User: The target is a DUF4926 domain-containing protein: MIRELDTVVLRHDIDEYGLKQGDIGAVVHCYSDGNAFEVEFVTAEGRTIAVLTLTSKDIRLMSKKEILHVREIVGQTT

The starting antibody Fv, numbered sequentially along each chain, is: VH: QVQLVQSGAEVKKPGASVKVSCKASGYSFAYSARHWVRQAPGQGLEWMGYIIVSFGNTKYNEKFRGKATMTSDTSASTAYMELSSLRSDDTAVYYCARLPYSPYGEDYWGQGTTVTVSS VL: DIVMTQSPSTLSASVGDRVTITCKASQDIRNRLAWYQQKPGKAPKLLISDASFLQSGVPSRFSGSGSGTEFTLTISSLQPDDFATYFCQQKKDSSTTFGQGTKLEIK

Modelled complex:
């Protein structure tokens, strides 16, 4: 299912980090229960926004039928 | 500033239990795993397990299954570890930590809690 | 469980020396190895992640290398502040494990 190095899509906003539904992350570790993952979110220049522990309630695999879309970061969370 | 602040030192008799707290500040508690690491006097670091704090999922080092119980309280941004049926060889410093599995994630460690078990 | 074995257990060296600490894993962990420094009475401090990625604020005299099952931490020119105990840790498995430690003593 979801594996290390997969590209995943955020299912909902995470306001503390300025992350929005649809933002793209990379799986950098899979926990042994198969339901939790360490997910890294980066900007196009490669700056790490956050590395978060997320589950399938927070993320899904990117579908091969999806067109990538970009979102500009505002610079801070409120 | 991310900080993990642990409860103070404890002196216990054999057979008692102890509950160590680890309060987080300065980042989202809900999106992290909290690890516990033991260090006996003059010895190395020993991973005890983790809790995924918002979901309650745990993984224990088999050595500590039945000895340690990890819980969390999201409303207090605090993780706990309870040690039961204490013995003198449970004397150690106990650390809580955030140990992300990415070179770009930051490590955070509590200051450690000394638990001394003596008769 | 993945067993991490460090060598040597104790290392005595002088200021200015080049020192090398080795860590062996019981199975292939790719590059999923971290190095920590710990001074007496303090929590461990992360030095290197993913075998060779130097953490911010860590002096450039520290370097790491290796992959698979054998890894090294090198201090190119030992300084008085480097007197400490060093641990490796594998992060390939979610049941992470530490090496037993290497105590670096200044002669």
């Amino acid at each position: 299912m979801i594996r290390e190095l997969d590209t995943v899509v955020l299912r909902h906003d995470i306001d503390e980090y300025g992350l929005k539904q649809g933002d793209i992350g990379a799986v950098v570790h899979c926990y042994s229960d198969g339901n939790a993952f360490e997910v890294e979110f980066v900007t196009a220049e490669g700056r790490t926004i956050a590395v978060l522990t997320l589950t399938s309630k927070d993320i899904r695999l990117m579908s091969k039928k999806e067109i990538l879309h970009v979102r500009e970061i505002v610079g801070q969370t409120t | 500033q991310v900080q993990l602040v642990q409860s103070g030192a404890e002196v216990k008799k054999p057979g008692a239990s102890v509950k160590v707290s680890c309060k987080a500040s300065g980042y989202s508690f809900a999106y992290s795993a909290r690890h516990w690491v033991r260090q006996a006097p003059g010895q190395g670091l020993e991973w005890m397990g983790y809790i995924i704090v918002s979901f309650g999922n745990t993984k224990y080092n088999e050595k500590f299954r039945g000895k340690a119980t990890m819980t969390s309280d999201t409303s207090a941004s605090t993780a706990y570890m309870e040690l039961s049926s204490l013995r003198s060889d449970d004397t150690a410093v106990y650390y809580c930590a955030r140990l992300p599995y990415s070179p770009y994630g930051e490590d955070y460690w509590g200051q450690g809690t000394t638990v001394t078990v003596s008769s | 469980d993945i067993v991490m074995t460090q060598s040597p257990s104790t290392l005595s060296a002088s200021v200015g020396d080049r020192v090398t600490i080795t860590c062996k894993a019981s199975q292939d962990i790719r590059n999923r190895l971290a190095w920590y420094q710990q001074k007496p009475g303090k929590a461990p401090k992360l030095l290197i992640s993913d075998a060779s990625f130097l953490q911010s604020g860590v002096p450039s005299r520290f370097s790491g290398s290796g992959s698979g099952t054998e890894f090294t931490l090198t201090i190119s020119s030992l300084q008085p502040d480097d007197f400490a105990t060093y641990f490796c840790q594998q992060k390939k498995d979610s049941s992470t494990t530490f090496g037993q430690g290497t105590k670096l003593e200044i002669k």

None of these binders has been made or tested, so all structures and binding effects are predictions.

What do heavy-chain Y50→K and I52→E do?

Advisor: Both original residues lie against target Y31, and the isoleucine also meets target A36 and T53. The mutant ranks far lower, with no reliable pose. Charges probably suit this largely nonpolar patch poorly, though neither swap is isolated.

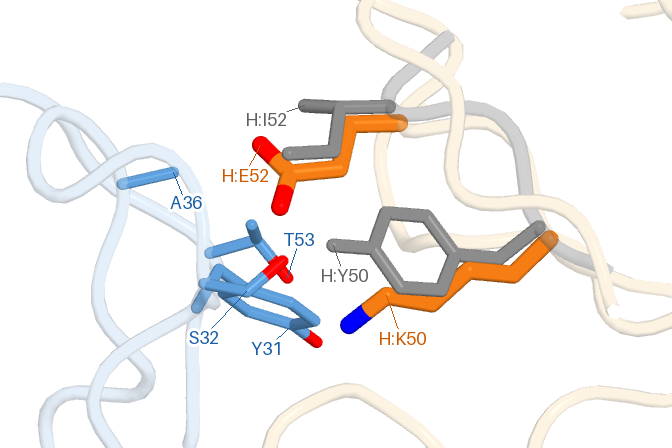
Heavy-chain Y50→K and I52→E are overlaid on the earlier pose by target Y31, S32, A36 and T53, with old side chains gray, new ones orange and target residues blue. Dashes in these pictures mark polar contacts in a single prediction; only those that persist from model to model count as bonds in the text.

User: What about heavy-chain G105→A with light-chain D93→S?

Advisor: The glycine grazes target V51, the aspartate target H29. Predicted affinity is about unchanged, so the start remains the running best. Alanine settles against V51 without evident benefit, and serine stays peripheral.

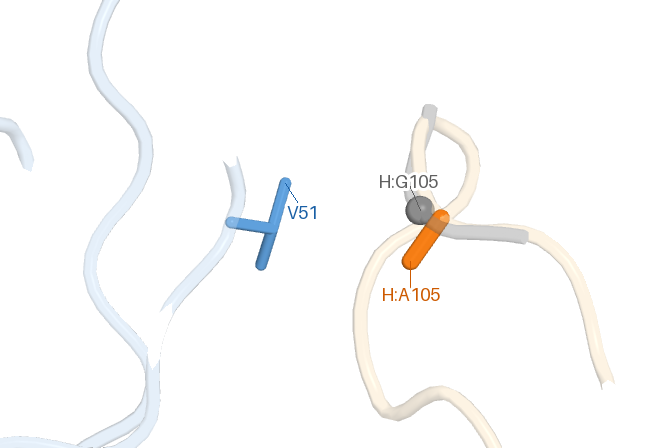
Heavy-chain G105→A is shown beside target V51.

User: And heavy-chain S28→T with light-chain S94→D?

Advisor: Heavy-chain S28 hydrogen-bonds to target E16, while light-chain S94 bonds to target S32 and touches Y31. This mutant ranks level. Threonine trades target E16 for Y17, and aspartate keeps the S32 bonds, suggesting an even exchange.

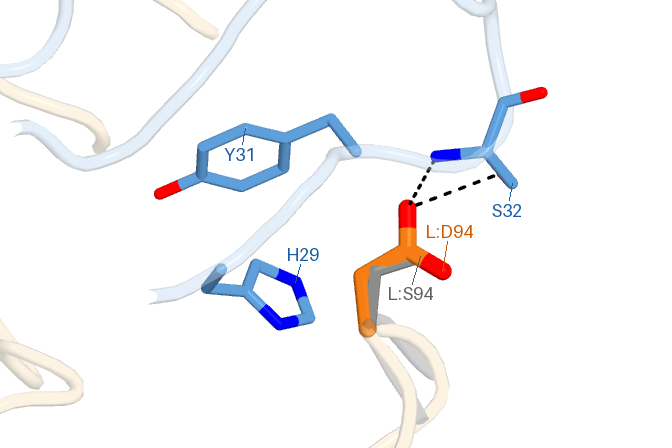
Light-chain S94→D appears with target H29, Y31 and S32.

User: How do heavy-chain Y104→R and light-chain R32→K fare?

Advisor: The tyrosine rests on target E40 and T48, and light-chain R32 brushes target V28. The pair comes out ahead in the prediction and becomes the running best. The new arginine keeps the T48 contact, and lysine forms a salt bridge with target E4. Well-placed positive charge plausibly suits these acidic surroundings.

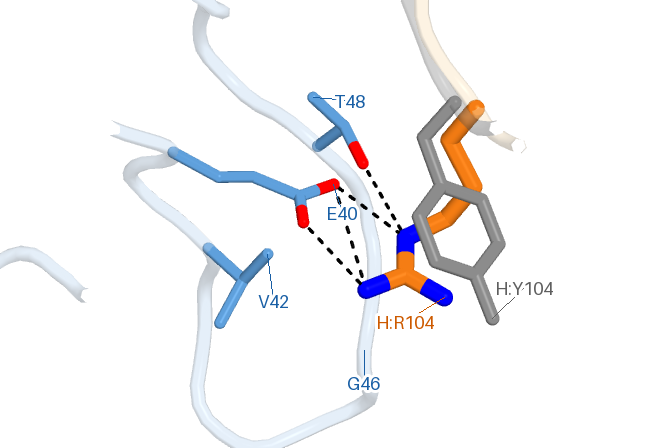
Heavy-chain Y104→R is drawn among target E40, V42, G46 and T48.

User: What happens with heavy-chain Y31→H, I52→T and R98→K?

Advisor: The tyrosine covers target H12, I14, L52 and L54, the isoleucine meets target Y31, A36 and T53, and the arginine bonds to target V51's backbone. Predicted affinity is far lower, and no dependable pose emerges. Making two hydrophobic contacts smaller and more polar may be responsible.

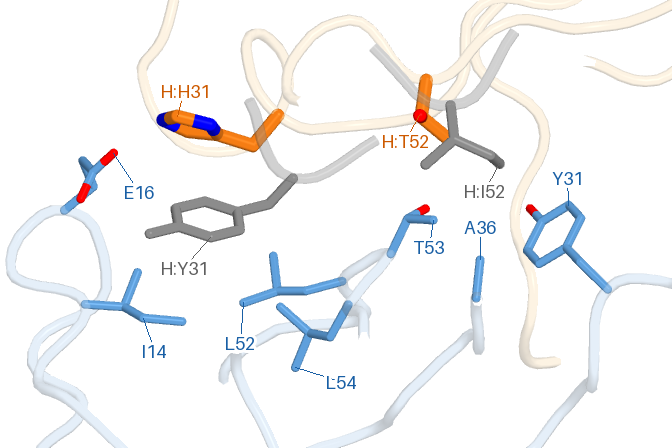
Heavy-chain Y31→H and I52→T are overlaid on the earlier pose near target I14, Y31, A36 and L52.

User: And heavy-chain Y31→I with Y101→N?

Advisor: Heavy-chain Y31 covers that same patch and pairs backbones with target T53, while heavy-chain Y101 touches target H29, Y31 and E38. The mutant falls far behind in the prediction. Isoleucine keeps the backbone bond but loses target H12 and I14, and asparagine reaches only H29. Lost aromatic surface is a likely cause.

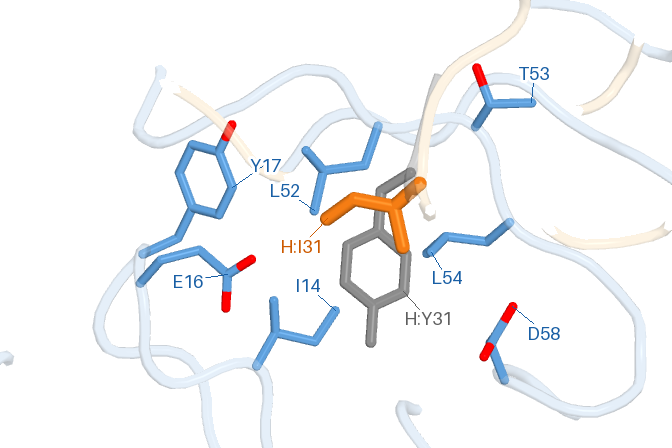
Heavy-chain Y31→I is shown with target I14, Y17, L52, T53 and L54.

User: What of heavy-chain A30→Y, Y50→F and N57→D?

Advisor: The alanine has no lasting contact, the tyrosine leans on target Y31, and the asparagine bonds to target D33. The ranking hardly moves. Phenylalanine preserves the packing, and the new tyrosine bonds to target K57, perhaps offsetting repulsion between the aspartate and D33.

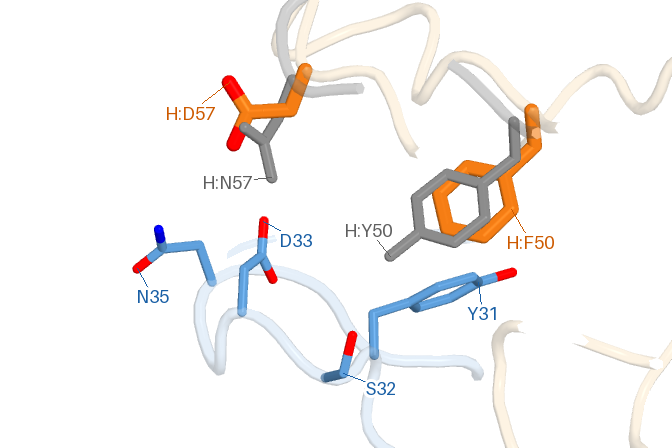
Heavy-chain Y50→F and N57→D appear beside target Y31, S32, D33 and N35.

User: How about heavy-chain Y31→L and S102→L?

Advisor: The tyrosine spans target H12, I14, L52 and L54, and the serine bonds to target E40 and touches V51. This mutant ranks lower. Heavy-chain L31 misses H12 and L54, while L102 adds packing but gives up the hydrogen bond. Either loss could matter, as could that of light-chain K32's salt bridge.

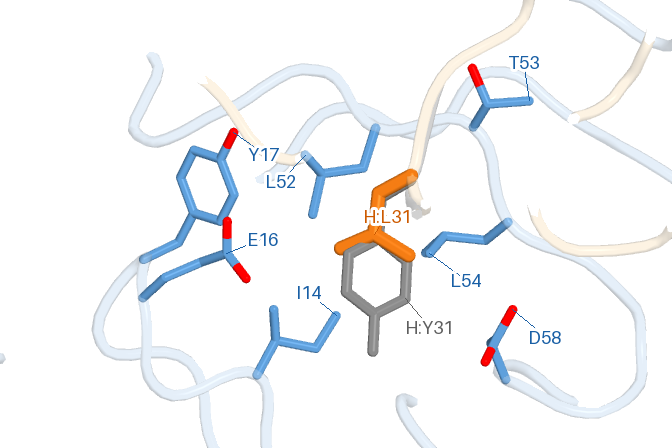
Heavy-chain Y31→L is drawn against target I14, L52, T53 and L54.

User: And heavy-chain S102→R and R104→Y with light-chain S94→H?

Advisor: Heavy-chain S102 bonds to target E40, heavy-chain R104 touches target T48, and light-chain S94 bonds to target H29, C30 and S32. Predicted affinity is lower. The new arginine forms a salt bridge with E40, but tyrosine finds no stable partner and histidine loses the serine's hydrogen bonds, which probably outweighs that gain.

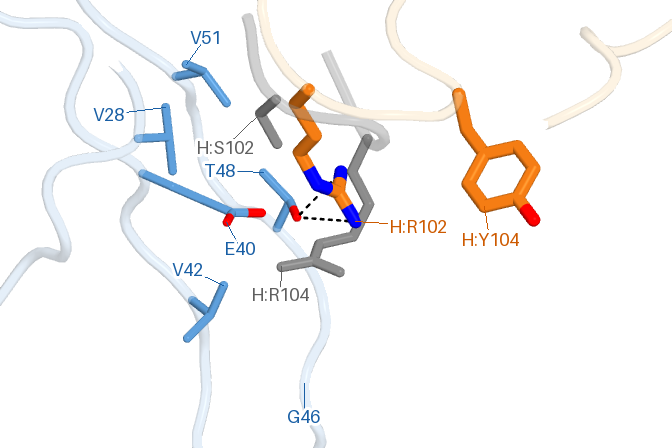
Heavy-chain S102→R and R104→Y appear with target E40, T48 and V51.

User: What do heavy-chain A30→K and F55→D give?

Advisor: The alanine has no regular partner, and the phenylalanine lies on target N35 and T55. The mutant ranks higher and becomes the running best. Lysine makes no lasting contact and aspartate sits near the like-charged target D33, so their contacts do not explain it. New hydrogen bonds from heavy-chain S28 and Y50 to target Y17 and S32 might contribute.

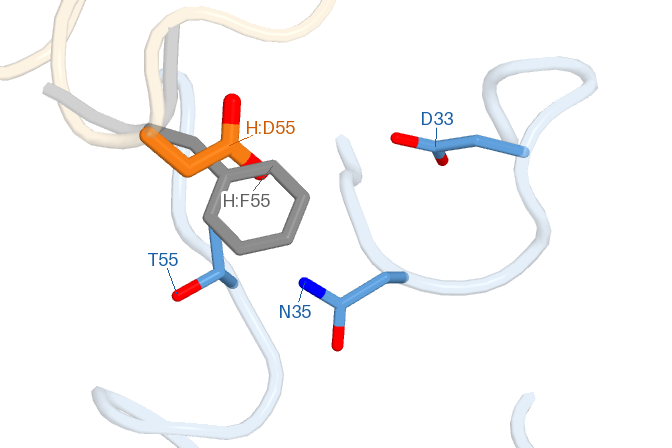
Heavy-chain F55→D is shown near target D33, N35 and T55.

User: What about heavy-chain K30→T with light-chain S94→D?

Advisor: The lysine holds nothing steadily, while the serine engages target Y31 and S32. The prediction is roughly a tie. Threonine is equally detached, and aspartate keeps the serine's bonds. Heavy-chain K59 replaces heavy-chain Y50 in bonding to target S32, apparently an even trade.

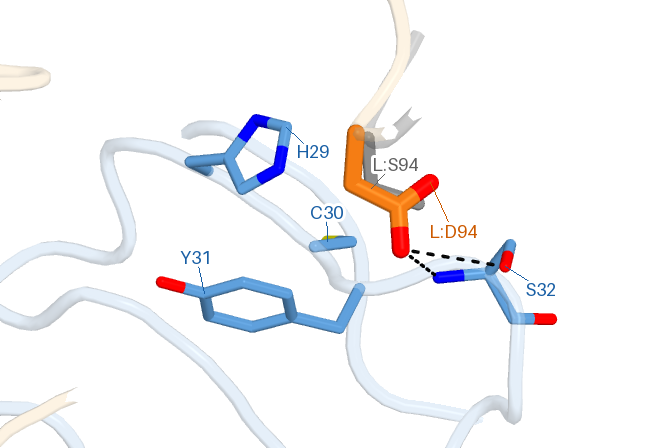
Light-chain S94→D is drawn beside target H29, C30, Y31 and S32.

User: And heavy-chain N57→Y with Y101→F?

Advisor: The asparagine bonds to target D33, and the tyrosine touches target H29 and E38. Predicted affinity stays about the same. The new tyrosine still bonds to D33, and phenylalanine keeps H29 while losing E38. The ring at heavy-chain 101 may matter more than its hydroxyl.

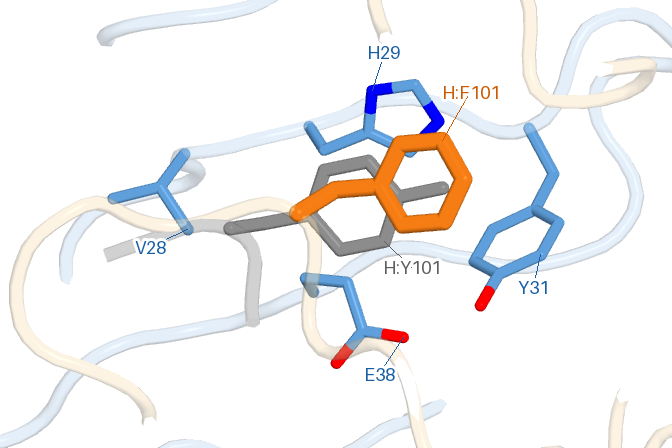
Heavy-chain Y101→F appears among target V28, H29, Y31 and E38.

User: How do heavy-chain Y31→R and Y101→L compare?

Advisor: The first tyrosine covers target I14, L52 and L54, the second target H29 and E38. This pair comes out behind in the prediction. Arginine gains a salt bridge to target D58 but loses L54, and leucine meets target H29 and Y31. The bridge seemingly cannot make up for two missing rings.

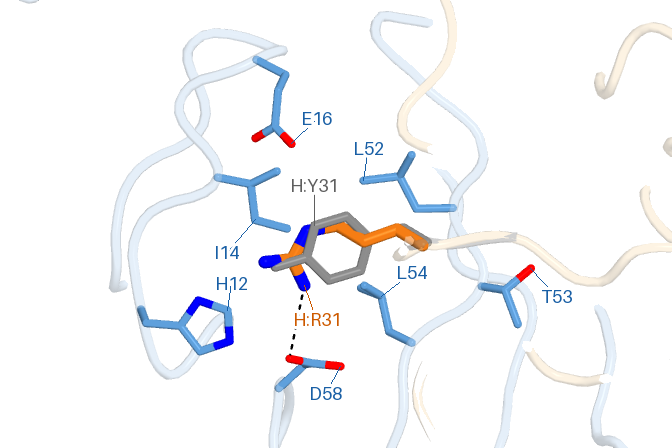
Heavy-chain Y31→R is shown with target I14, L52, L54 and D58.

User: What happens with heavy-chain R34→M and P103→H plus light-chain S94→D?

Advisor: Neither heavy-chain residue consistently touches the target, and the serine engages target Y31 and S32. Predicted affinity is higher, making this the running best. Aspartate keeps the S32 bonds, and heavy-chain S102 gains packing against target V28 and E40. Methionine and histidine make no lasting contacts, but since earlier mutants with this aspartate rank level, they may help indirectly through loop shape.

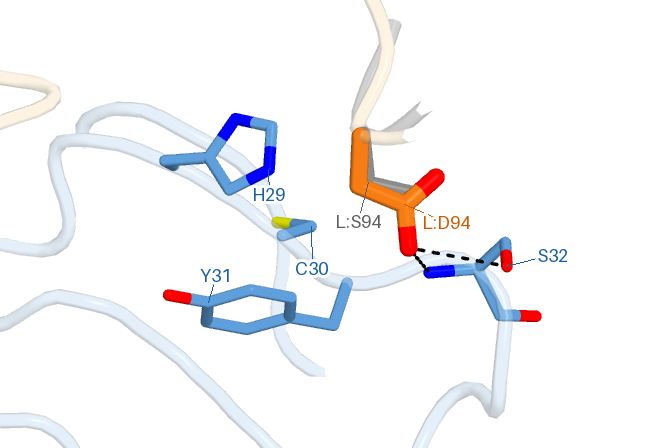
Light-chain S94→D appears next to target H29, C30, Y31 and S32.

User: And heavy-chain Y27→G with light-chain K32→H?

Advisor: The tyrosine only skims target E16 and Y17, and the lysine forms a salt bridge with target E4. The mutant ranks about equal. Glycine forfeits little contact, and histidine hydrogen-bonds to E4, which may substitute adequately.

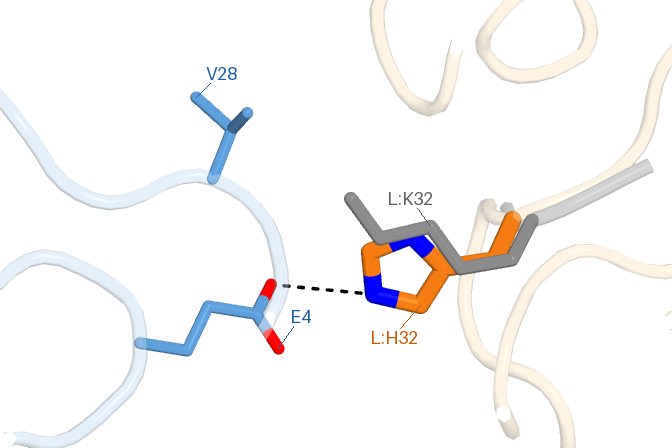
Light-chain K32→H is drawn with target E4 and V28.

User: What of heavy-chain S32→L and A33→S with light-chain D94→S?

Advisor: Heavy-chain S32 grazes target T53, the alanine's backbone bonds to it, and the aspartate engages target Y31 and S32. Predicted affinity holds steady. Leucine remains marginal, heavy-chain S33 bonds to target Y31, and light-chain S94 bonds to target H29, C30 and S32. Serine and aspartate look interchangeable at light-chain 94.

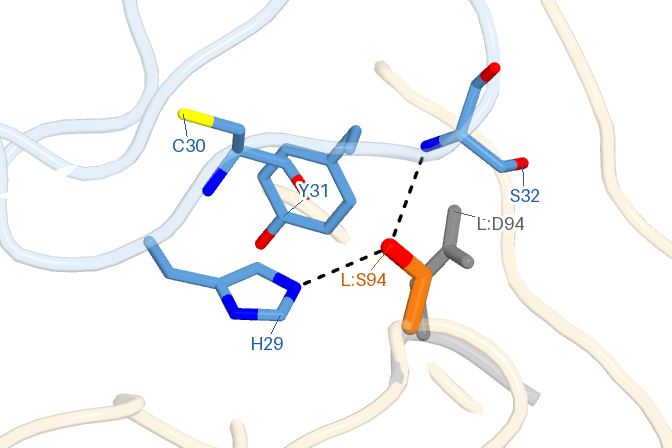
Light-chain D94→S is shown by target H29, C30, Y31 and S32.

User: How about heavy-chain I52→V with light-chain D94→M?

Advisor: The isoleucine contacts target Y31, A36 and T53, and the aspartate bonds to target S32. The mutant ranks far lower. Valine no longer reaches Y31, and methionine lies against the target without the S32 bonds. Both losses plausibly count, but their shares cannot be separated.

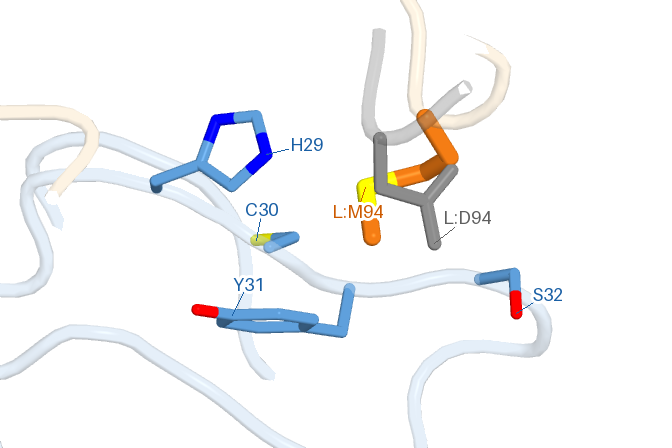
Light-chain D94→M appears against target H29, C30, Y31 and S32.

User: Which design ranks highest overall?

Advisor: It carries heavy-chain A30→K, R34→M, F55→D, P103→H and Y104→R with light-chain R32→K and S94→D, and its predicted affinity is far higher than the start's: VH: QVQLVQSGAEVKKPGASVKVSCKASGYSFKYSAMHWVRQAPGQGLEWMGYIIVSDGNTKYNEKFRGKATMTSDTSASTAYMELSSLRSDDTAVYYCARLPYSHRGEDYWGQGTTVTVSS VL: DIVMTQSPSTLSASVGDRVTITCKASQDIRNKLAWYQQKPGKAPKLLISDASFLQSGVPSRFSGSGSGTEFTLTISSLQPDDFATYFCQQKKDDSTTFGQGTKLEIK

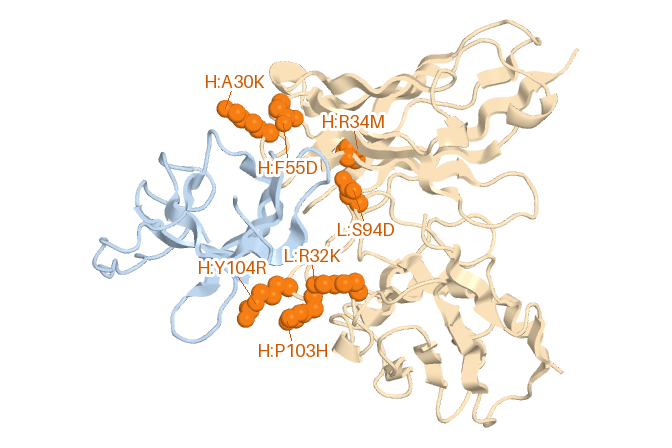
The whole complex shows the target in pale blue and the binder in pale orange, with side chains that differ from the start as orange spheres.

User: What does this target want from a binder?

Advisor: The predictions favor tyrosine at heavy-chain 31, covering target H12, I14, L52 and L54 while pairing backbones with T53. Around target Y31, they favor isoleucine at heavy-chain 52 and aromatic rings at heavy-chain 50 and 101. Small hydrogen-bonding side chains suit light-chain 94, facing target S32, and heavy-chain 102, facing target E40. Basic residues fit at heavy-chain 104 near target E40 and at light-chain 30 and 32 near target E4, with histidine tolerated at light-chain 32.

Because the swaps come in groups, each preference is an inference. The predictions argue against giving up the tyrosine at heavy-chain 31 or the ring at 101, shrinking heavy-chain 52 or making it polar, charging heavy-chain 50, and putting bulky side chains at heavy-chain 102 or light-chain 94.